How does a nanobody grip a surface where acidic side chains crowd around a small hydrophobic patch? This site on the bacterial acid stress protein IbaG sets valines among glutamates, aspartates, asparagines and a lysine, so covering it means finding partners for polar groups that would otherwise face water. All structures and outcomes here are computed predictions, untested by experiment.

Target sequence: MSIGTAEIERLITEAIPGAEVNADTDDGHHYTAVVVAEAFRGKSRVQQHQMVNAALKQVLDSGELHALALKTNAPE

Starting nanobody: QVQLQESGGGLVQPGGSLRLSCAASGDTVSNYNGGWYRQSPGKQRELVATIFSSGVTKHVYSVKGRFTISRENAKNAWYLQMNSLKPEDTGVYYCHAKETGGPSSWGQGTQVTVSS

Predicted starting complex, target first:
Amino acid sequence: MSIGTAEIERLITEAIPGAEVNADTDDGHHYTAVVVAEAFRGKSRVQQHQMVNAALKQVLDSGELHALALKTNAPE
Amino acid sequence: QVQLQESGGGLVQPGGSLRLSCAASGDTVSNYNGGWYRQSPGKQRELVATIFSSGVTKHVYSVKGRFTISRENAKNAWYLQMNSLKPEDTGVYYCHAKETGGPSSWGQGTQVTVSS
């Protein structure tokens, strides 16, 4: 089952206003997402990843997305 | 739709440097997130670095400290400076662009070969 990079980017951007997202996959199953958002400022990496996972909860719960590696930052 | 053309690849000895360029046409890139990916022989294409429209960059661990992505919006381009090259950096390097929520655009690739 493949969700697609555009939908991952849309879901994150809708849930975290102002987030900059670049999602990628070579096989439609294993995804990487780079996410930069002001909302991450002052938060630990774990907290930042939790915010992204919450944005994707529906597709993670449905199994449409099950392999996602995250790289997160606040802007400088 | 933005169109991308890579240049700057070539053959270099280990420890050497190359600078890759990605020239964009058909649209201005100021609102695009840019990136470089590579495909090594026998492997899947992988992310190397991303530069967002904001100018914020991210590099994967295997290249951190050796490669630097940058952009020049006035020239409709972004770049990958590759220093301290290793044989394992050998591969075809692809330029990537997309707006958030939009479709991806890819270049045709430029070969980088690092041989001792």
């Amino acid at each position: 089952m493949s969700i697609g990079t555009a939908e991952i980017e849309r879901l994150i951007t809708e849930a975290i206003p102002g987030a900059e997202v670049n999602a990628d996959t070579d096989d439609g199953h294993h995804y990487t997402a780079v996410v930069v958002a002001e909302a991450f400022r002052g938060k630990s990496r774990v907290q930042q990843h939790q915010m992204v996972n919450a944005a994707l909860k529906q597709v993670l719960d449905s199994g449409e997305l099950h392999a996602l590696a995250l790289k997160t930052n606040a802007p400088e | 739709q933005v169109q991308l053309q890579e240049s700057g690849g070539g053959l270099v000895q280990p420890g050497g440097s190359l600078r890759l360029s990605c020239a964009a046409s058909g649209d201005t890139v100021s609102n695009y997130n840019g990136g470089w990916y590579r495909q090594s022989p026998g492997k899947q294409r992988e992310l190397v670095a991303t530069i967002f429209s904001s100018g914020v960059t991210k590099h994967v661990y295997s290249v951190k400290g050796r490669f630097t992505i940058s952009r020049e919006n006035a020239k409709n381009a972004w770049y990958l400076q590759m220093n301290s090259l290793k044989p394992e950096d050998t591969g075809v390097y692809y330029c990537h662009a997309k707006e958030t929520g939009g479709p991806s655009s890819w270049g045709q690739g430029t070969q980088v070969t690092v041989s001792s």

Numbering runs sequentially along each chain, not by an antibody scheme. Target residues are marked as such, and all others are the binder's. Each candidate is built from and compared with the reference, the best design so far.

Problem: In CDR3, K98 forms a salt bridge with target E9, and T100 grazes target E9 and V21. True or false: K98Y with T100R weakens predicted binding.

Solution: True, it becomes far weaker, and no reliable bound arrangement emerges. Losing the charge pair is a plausible cause, though the bulky R100 may contribute.

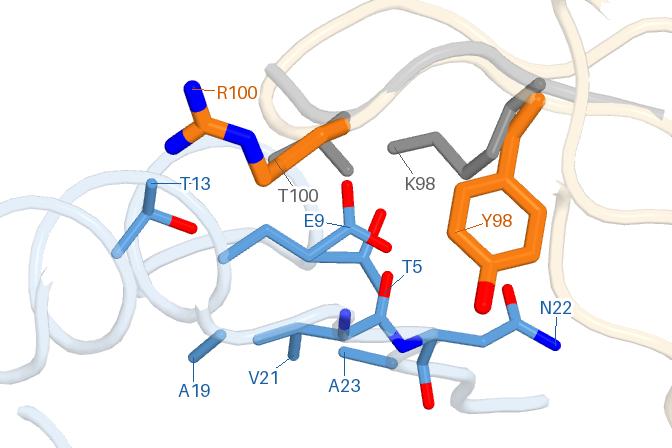
K98Y and T100R are overlaid on the reference pose near target E9 and V21, with old side chains gray, new ones orange and target residues blue. In every panel, a dashed line is a polar contact in that particular model; only those that persist from model to model count as bonds in the text.

Problem: S54 hydrogen-bonds to target E20, H96 brushes target N22, and the G101 backbone hydrogen-bonds to target E9. Should S54F, H96L and G101Y together be considered a predicted downgrade?

Solution: Yes, a large one. The candidate cannot be placed with confidence. Phenylalanine lacks serine's hydroxyl for bonding to the carboxylate, but any of the replacements could be responsible.

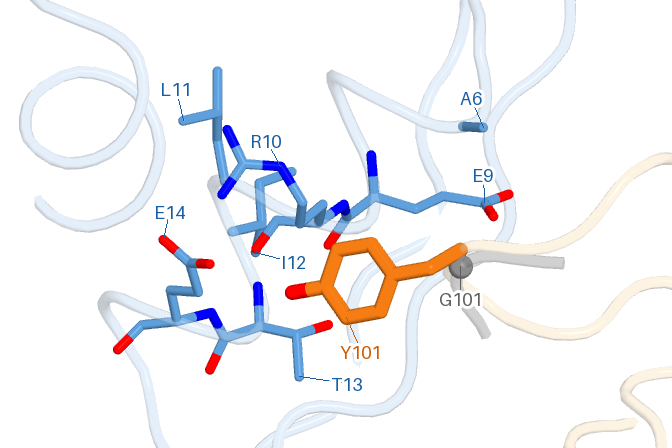
G101Y is overlaid on the reference pose beside target E9, R10 and T13.

Problem: G101 bonds through its backbone to target E9, while G102 has no steady partner. Is G101F with G102L deleterious to modelled binding?

Solution: Yes, severely, and the binding geometry becomes uncertain. Glycine permits turns that other residues resist, so CDR3 may need that freedom at one or both positions.

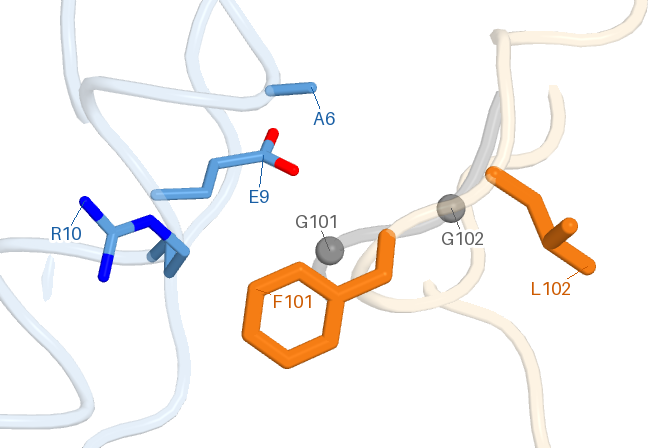
G101F and G102L are overlaid on the reference pose near target A6, E9 and R10.

Problem: In CDR2, F52 lies against target E20, V21, N22, V34 and V36. V56 meets target V36, and T50 skims target N22 and V34. If T50N, F52L and V56P were the only differences, would predicted binding remain the same?

Solution: No, it would fall sharply, with no dependable pose. Leucine may cover the target's strands less fully than a flat ring, and proline may distort the loop.

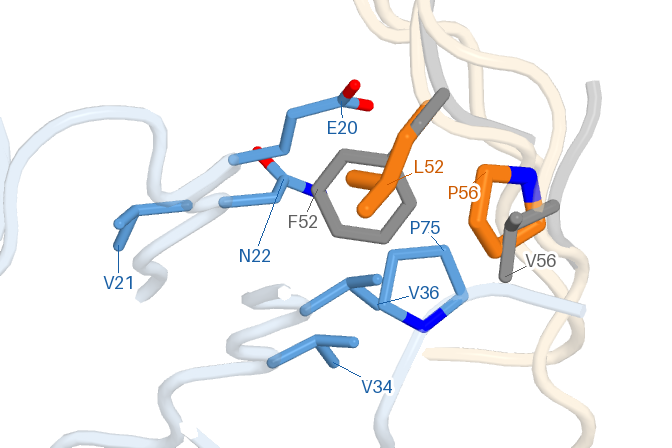
F52L and V56P are overlaid on the reference pose against target E20, V34 and V36.

Problem: F52 and V56 cover the target's valine patch, while S53 makes no lasting contact. What happens to predicted binding with F52K, S53H and V56W?

Solution: It gets weaker, and the new contacts cannot be established. A charge on the hydrophobic patch could be costly, as could fitting tryptophan into valine's space.

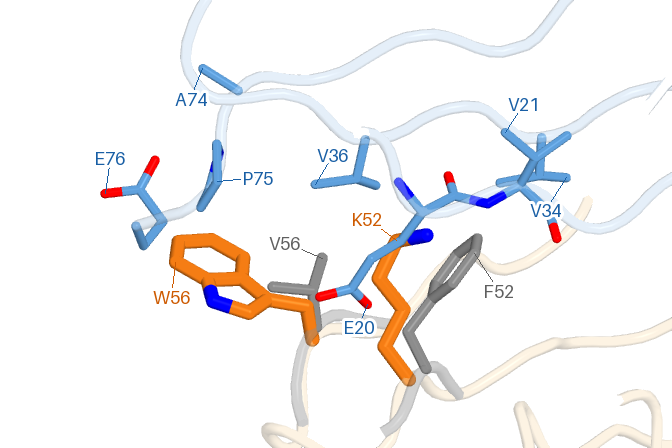
F52K and V56W are overlaid on the reference pose near target E20, V34 and V36.

Problem: K58 in CDR2 rests against target V34, K71 and N73, while S104 in CDR3 has no steady contact. True or false: K58N with S104H weakens predicted binding.

Solution: False, it becomes far stronger, and this candidate is the new reference. N58 lies against target V34 and V36 and hydrogen-bonds to target N73. H104 nestles against target D24 and D26, hydrogen-bonding to both, and K98 gains a bond to the backbone of target A23. Removing a positive charge beside target K71 may help, as may giving the aspartates a partner, but the two effects are not separated here.

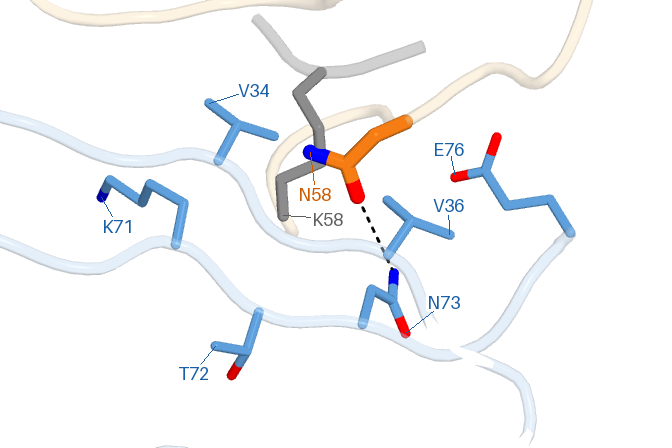
K58N is shown among target V34, V36, K71 and N73.

Problem: S54 hydrogen-bonds to target E20, and the G101 backbone to target E9. We would like to know whether S54P with G101D is a predicted downgrade.

Solution: Yes, a steep one, leaving no trustworthy pose. Proline removes the hydroxyl, and aspartate brings negative charge near a glutamate; either could unsettle the interface.

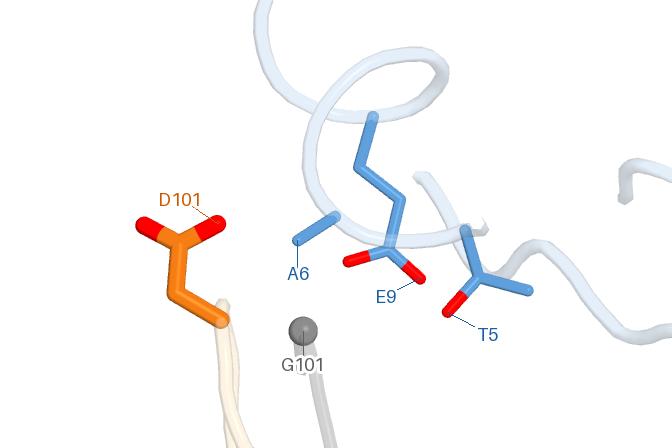
G101D is shown beside target T5, A6 and E9.

Problem: F52 covers the target's strands, T57 hydrogen-bonds to target E76, and the G101 backbone bonds to target E9. Is combining F52P, T57I and G101N deleterious to computed binding?

Solution: Yes, strongly, and the binder's placement is unresolved. Losing both the aromatic ring and threonine's hydroxyl probably undermines CDR2, although N101 may also matter.

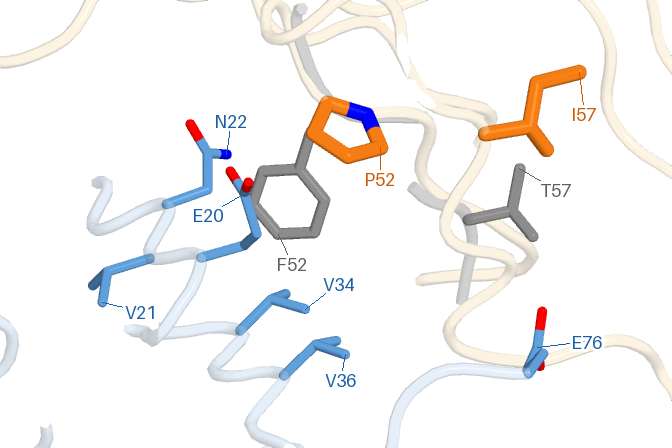
F52P and T57I are overlaid on the reference pose near target V34, V36 and E76.

Problem: G34 in CDR1 has no regular target contact, while N58 touches target V34 and V36 and bonds to target N73. If G34N and N58V were the only differences, would predicted binding stay the same?

Solution: No, it would decrease greatly. V58 meets target V34 and K71 without the hydrogen bond, and N34 finds no steady partner. The pose shifts: framework Y37 and R45 engage target D24, while N33, L47 and V56 lose contacts with target N22, K71 and E20, respectively. The missing amide or crowding at binder position 34 could drive the shift.

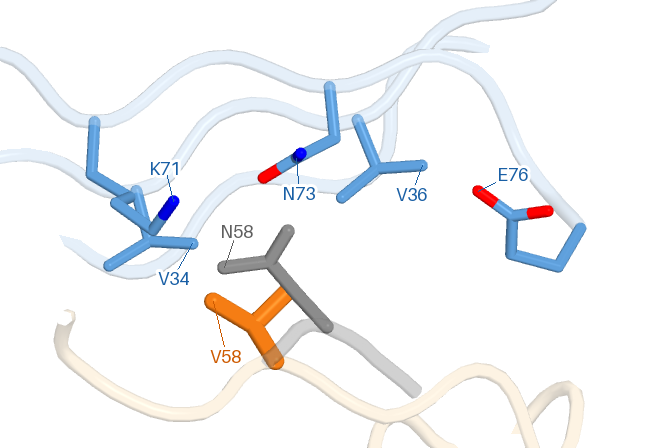
N58V is shown with target V34, K71 and N73.

Problem: N58 bonds to target N73 beside the valine patch, and the G101 backbone bonds to target E9. What happens to modelled binding if we go with N58D and G101Q?

Solution: It gets much weaker, despite attractive new contacts. D58 forms a salt bridge with target K71. Q101 keeps the backbone bond, leans on target E9 and R10, and hydrogen-bonds to target T13. These gains apparently fail to repay the loss of N58's contacts and those of N33, L47 and K98 with target N22, K71 and T5, respectively.

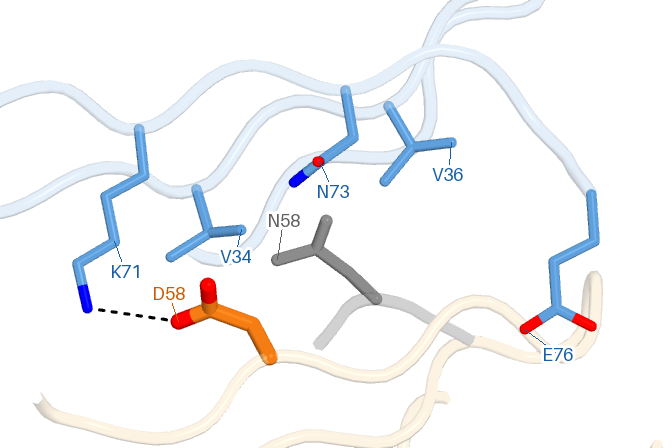
N58D is shown with target V34, K71 and N73.

Problem: F52 sits on the target's strands, H59 bonds to target E76 through backbone and side chain, and G101 bonds to target E9. True or false: F52Y, H59R and G101R together weaken predicted binding.

Solution: True, by a wide margin, and no convincing complex forms. Arginines might seem suited to an acidic surface, but local fit probably outweighs overall charge here.

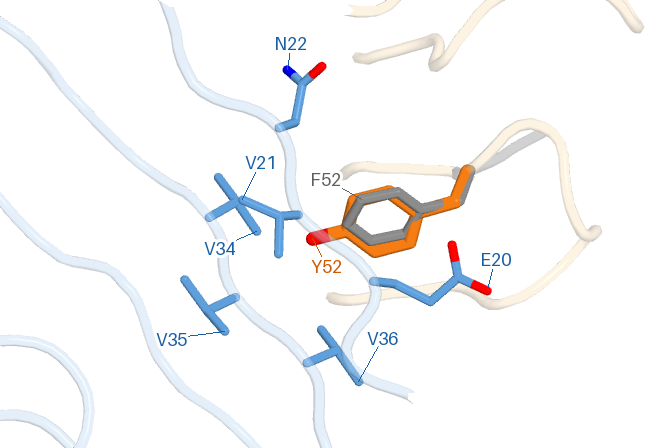
F52Y is overlaid on the reference pose by target E20, N22, V34 and V36.

Problem: H96 in CDR3 hydrogen-bonds to target D24 in the reference. Should H96Y be considered a predicted downgrade?

Solution: Yes, a major one. Y96 touches and hydrogen-bonds to target N22 instead, while Y37 and R45 take up target D24. N33 loses its bond to target N22, and L47 and V56 lose their packing against target K71 and E20. The longer ring seems to disrupt a polar network that histidine fits.

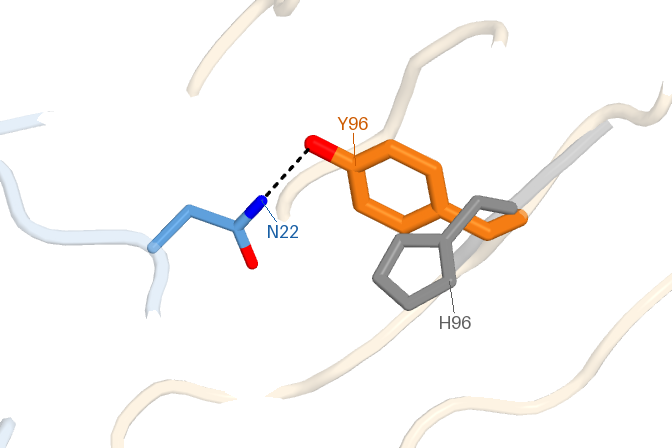
H96Y is shown beside target N22, with the old binder overlaid on the new pose.

Problem: The F52 ring spans target E20, V21, N22, V34 and V36. Is F52Y alone deleterious to expected binding?

Solution: Yes, highly. One added hydroxyl is enough to leave the pose undetermined, perhaps because it finds neither room nor a partner. This replacement could therefore account for the earlier loss alongside H59R and G101R.

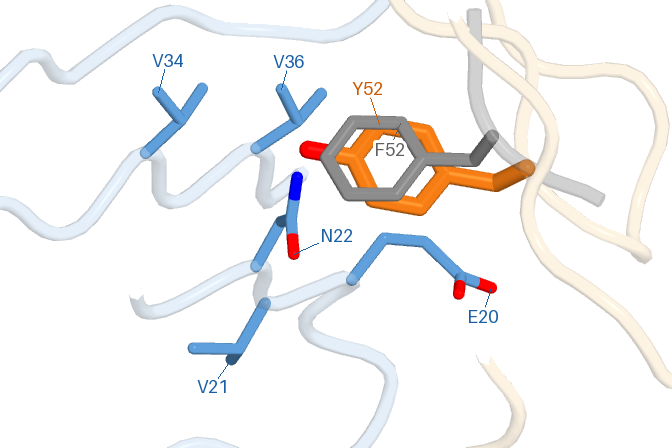
F52Y is shown against target E20, V21, N22, V34 and V36.

Problem: N58 contacts target V34 and V36 and hydrogen-bonds to target N73. If N58A were the only difference, would computed binding remain the same?

Solution: No, it would drop steeply. A58 only grazes the valines, the H59 backbone bond moves from target E76 to target K71, and H104 no longer presses against target D26. Asparagine thus appears to contribute through its own contacts, beyond simply displacing the original lysine.

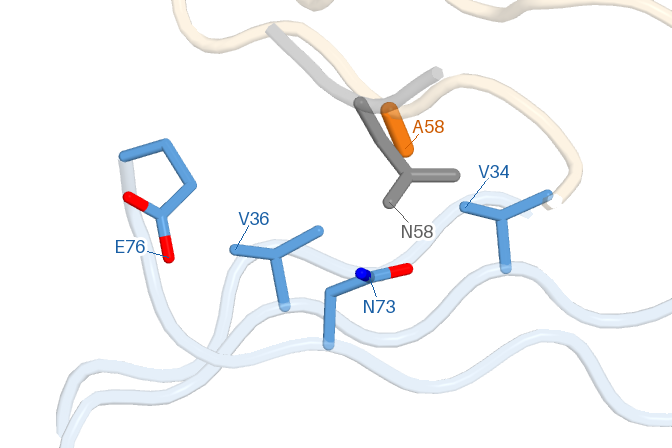
N58A is shown near target V34, V36 and N73.

Problem: T28 in CDR1 has no steady contact, while T100 and G102 lightly touch target E9 and T5, respectively. What happens to predicted binding with T28I, T100S and G102R?

Solution: It improves, and all three replacements enter the reference. S100 hydrogen-bonds to target E9, while I28 and R102 have no consistent partners. K98 and G101 give up their bonds to target E9, and K98 also loses its bond to target A23. Serine may reach the glutamate more easily, and arginine may add long-range attraction, but no single replacement can be credited.

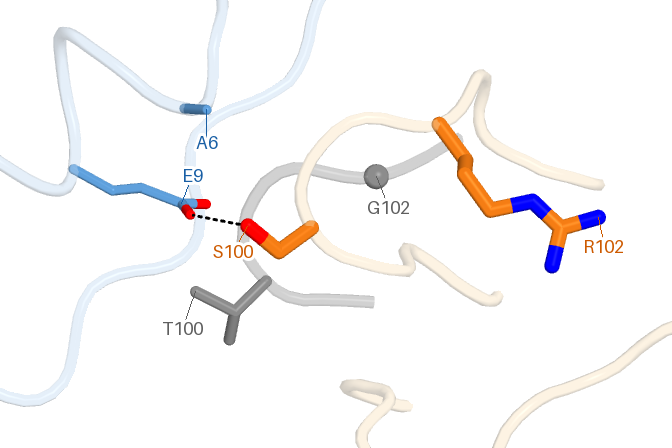
T100S and G102R are shown near target A6 and E9.

Problem: E99 in CDR3 makes no sustained contact with the target. True or false: E99R weakens predicted binding.

Solution: False, it becomes stronger, and R99 joins the reference. It has no steady partner either, and K98 stops resting on target N22, so contacts do not explain the gain. Exchanging negative for positive charge near an acidic surface is a plausible reason.

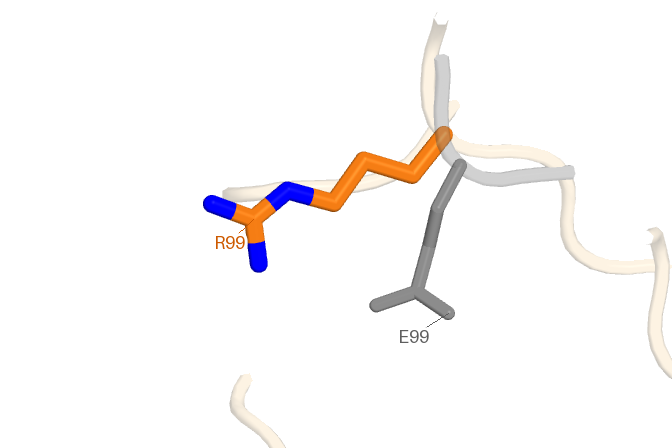
E99R is shown with no target residue close enough to be drawn.

Problem: F52 now lies against target E20, V21, N22 and V36, V56 meets target E20, and T57 bonds to target E76. Are F52I, V56T and T57N together a predicted downgrade?

Solution: Yes, a large one, with no credible bound arrangement. Branched isoleucine probably cannot reproduce the ring's flat contact, though its companions may share the blame.

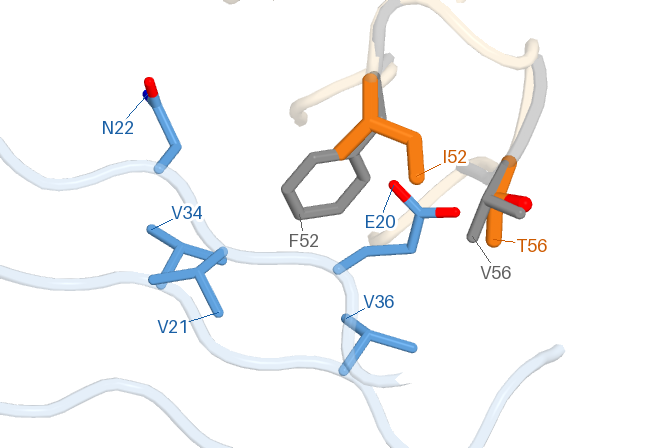
F52I and V56T are overlaid on the reference pose near target E20, N22 and V36.

The best design overall carries T28I, K58N, E99R, T100S, G102R and S104H. It is predicted to bind far better than the start, with a confidently modelled interface.

Final sequence: QVQLQESGGGLVQPGGSLRLSCAASGDIVSNYNGGWYRQSPGKQRELVATIFSSGVTNHVYSVKGRFTISRENAKNAWYLQMNSLKPEDTGVYYCHAKRSGRPHSWGQGTQVTVSS

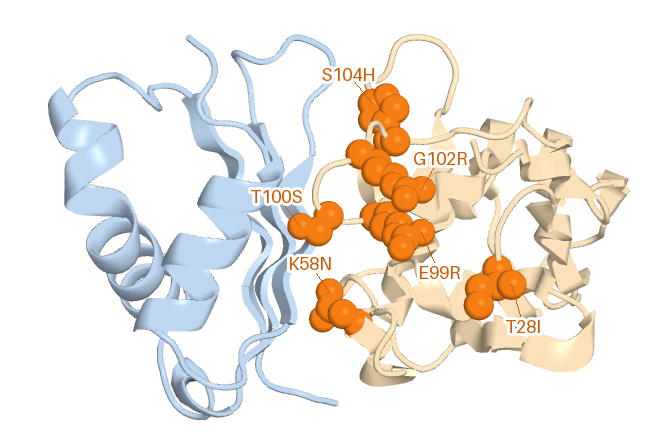
The whole final complex shows the target in pale blue, the binder in pale orange and side chains that differ from the start as orange spheres.

What does this target want from a binder? The predictions favor a hydrophobic contact surrounded by well-fitted hydrogen bonds. In CDR2, that means phenylalanine at 52 across the target's strands and a neutral amide at 58 reaching target N73. Around them, S54 and V56 meet target E20, and T57 and H59 bond to target E76. N33 in CDR1 pairs with target N22. In CDR3, the favored design places H96 against target D24, H104 against target D24 and D26, K98 against target T5 and D24, and the small hydroxyl side chain of S100 against target E9. Arginine is preferred to glutamate at 99, even without direct contact.

The predictions most clearly disfavor tyrosine at binder positions 52 and 96 and alanine at 58. Every candidate that replaces F52 or N58 fares worse. So does every one that replaces S54, V56, T57 or G101, although those positions change only alongside others, which makes keeping them a more tentative recommendation.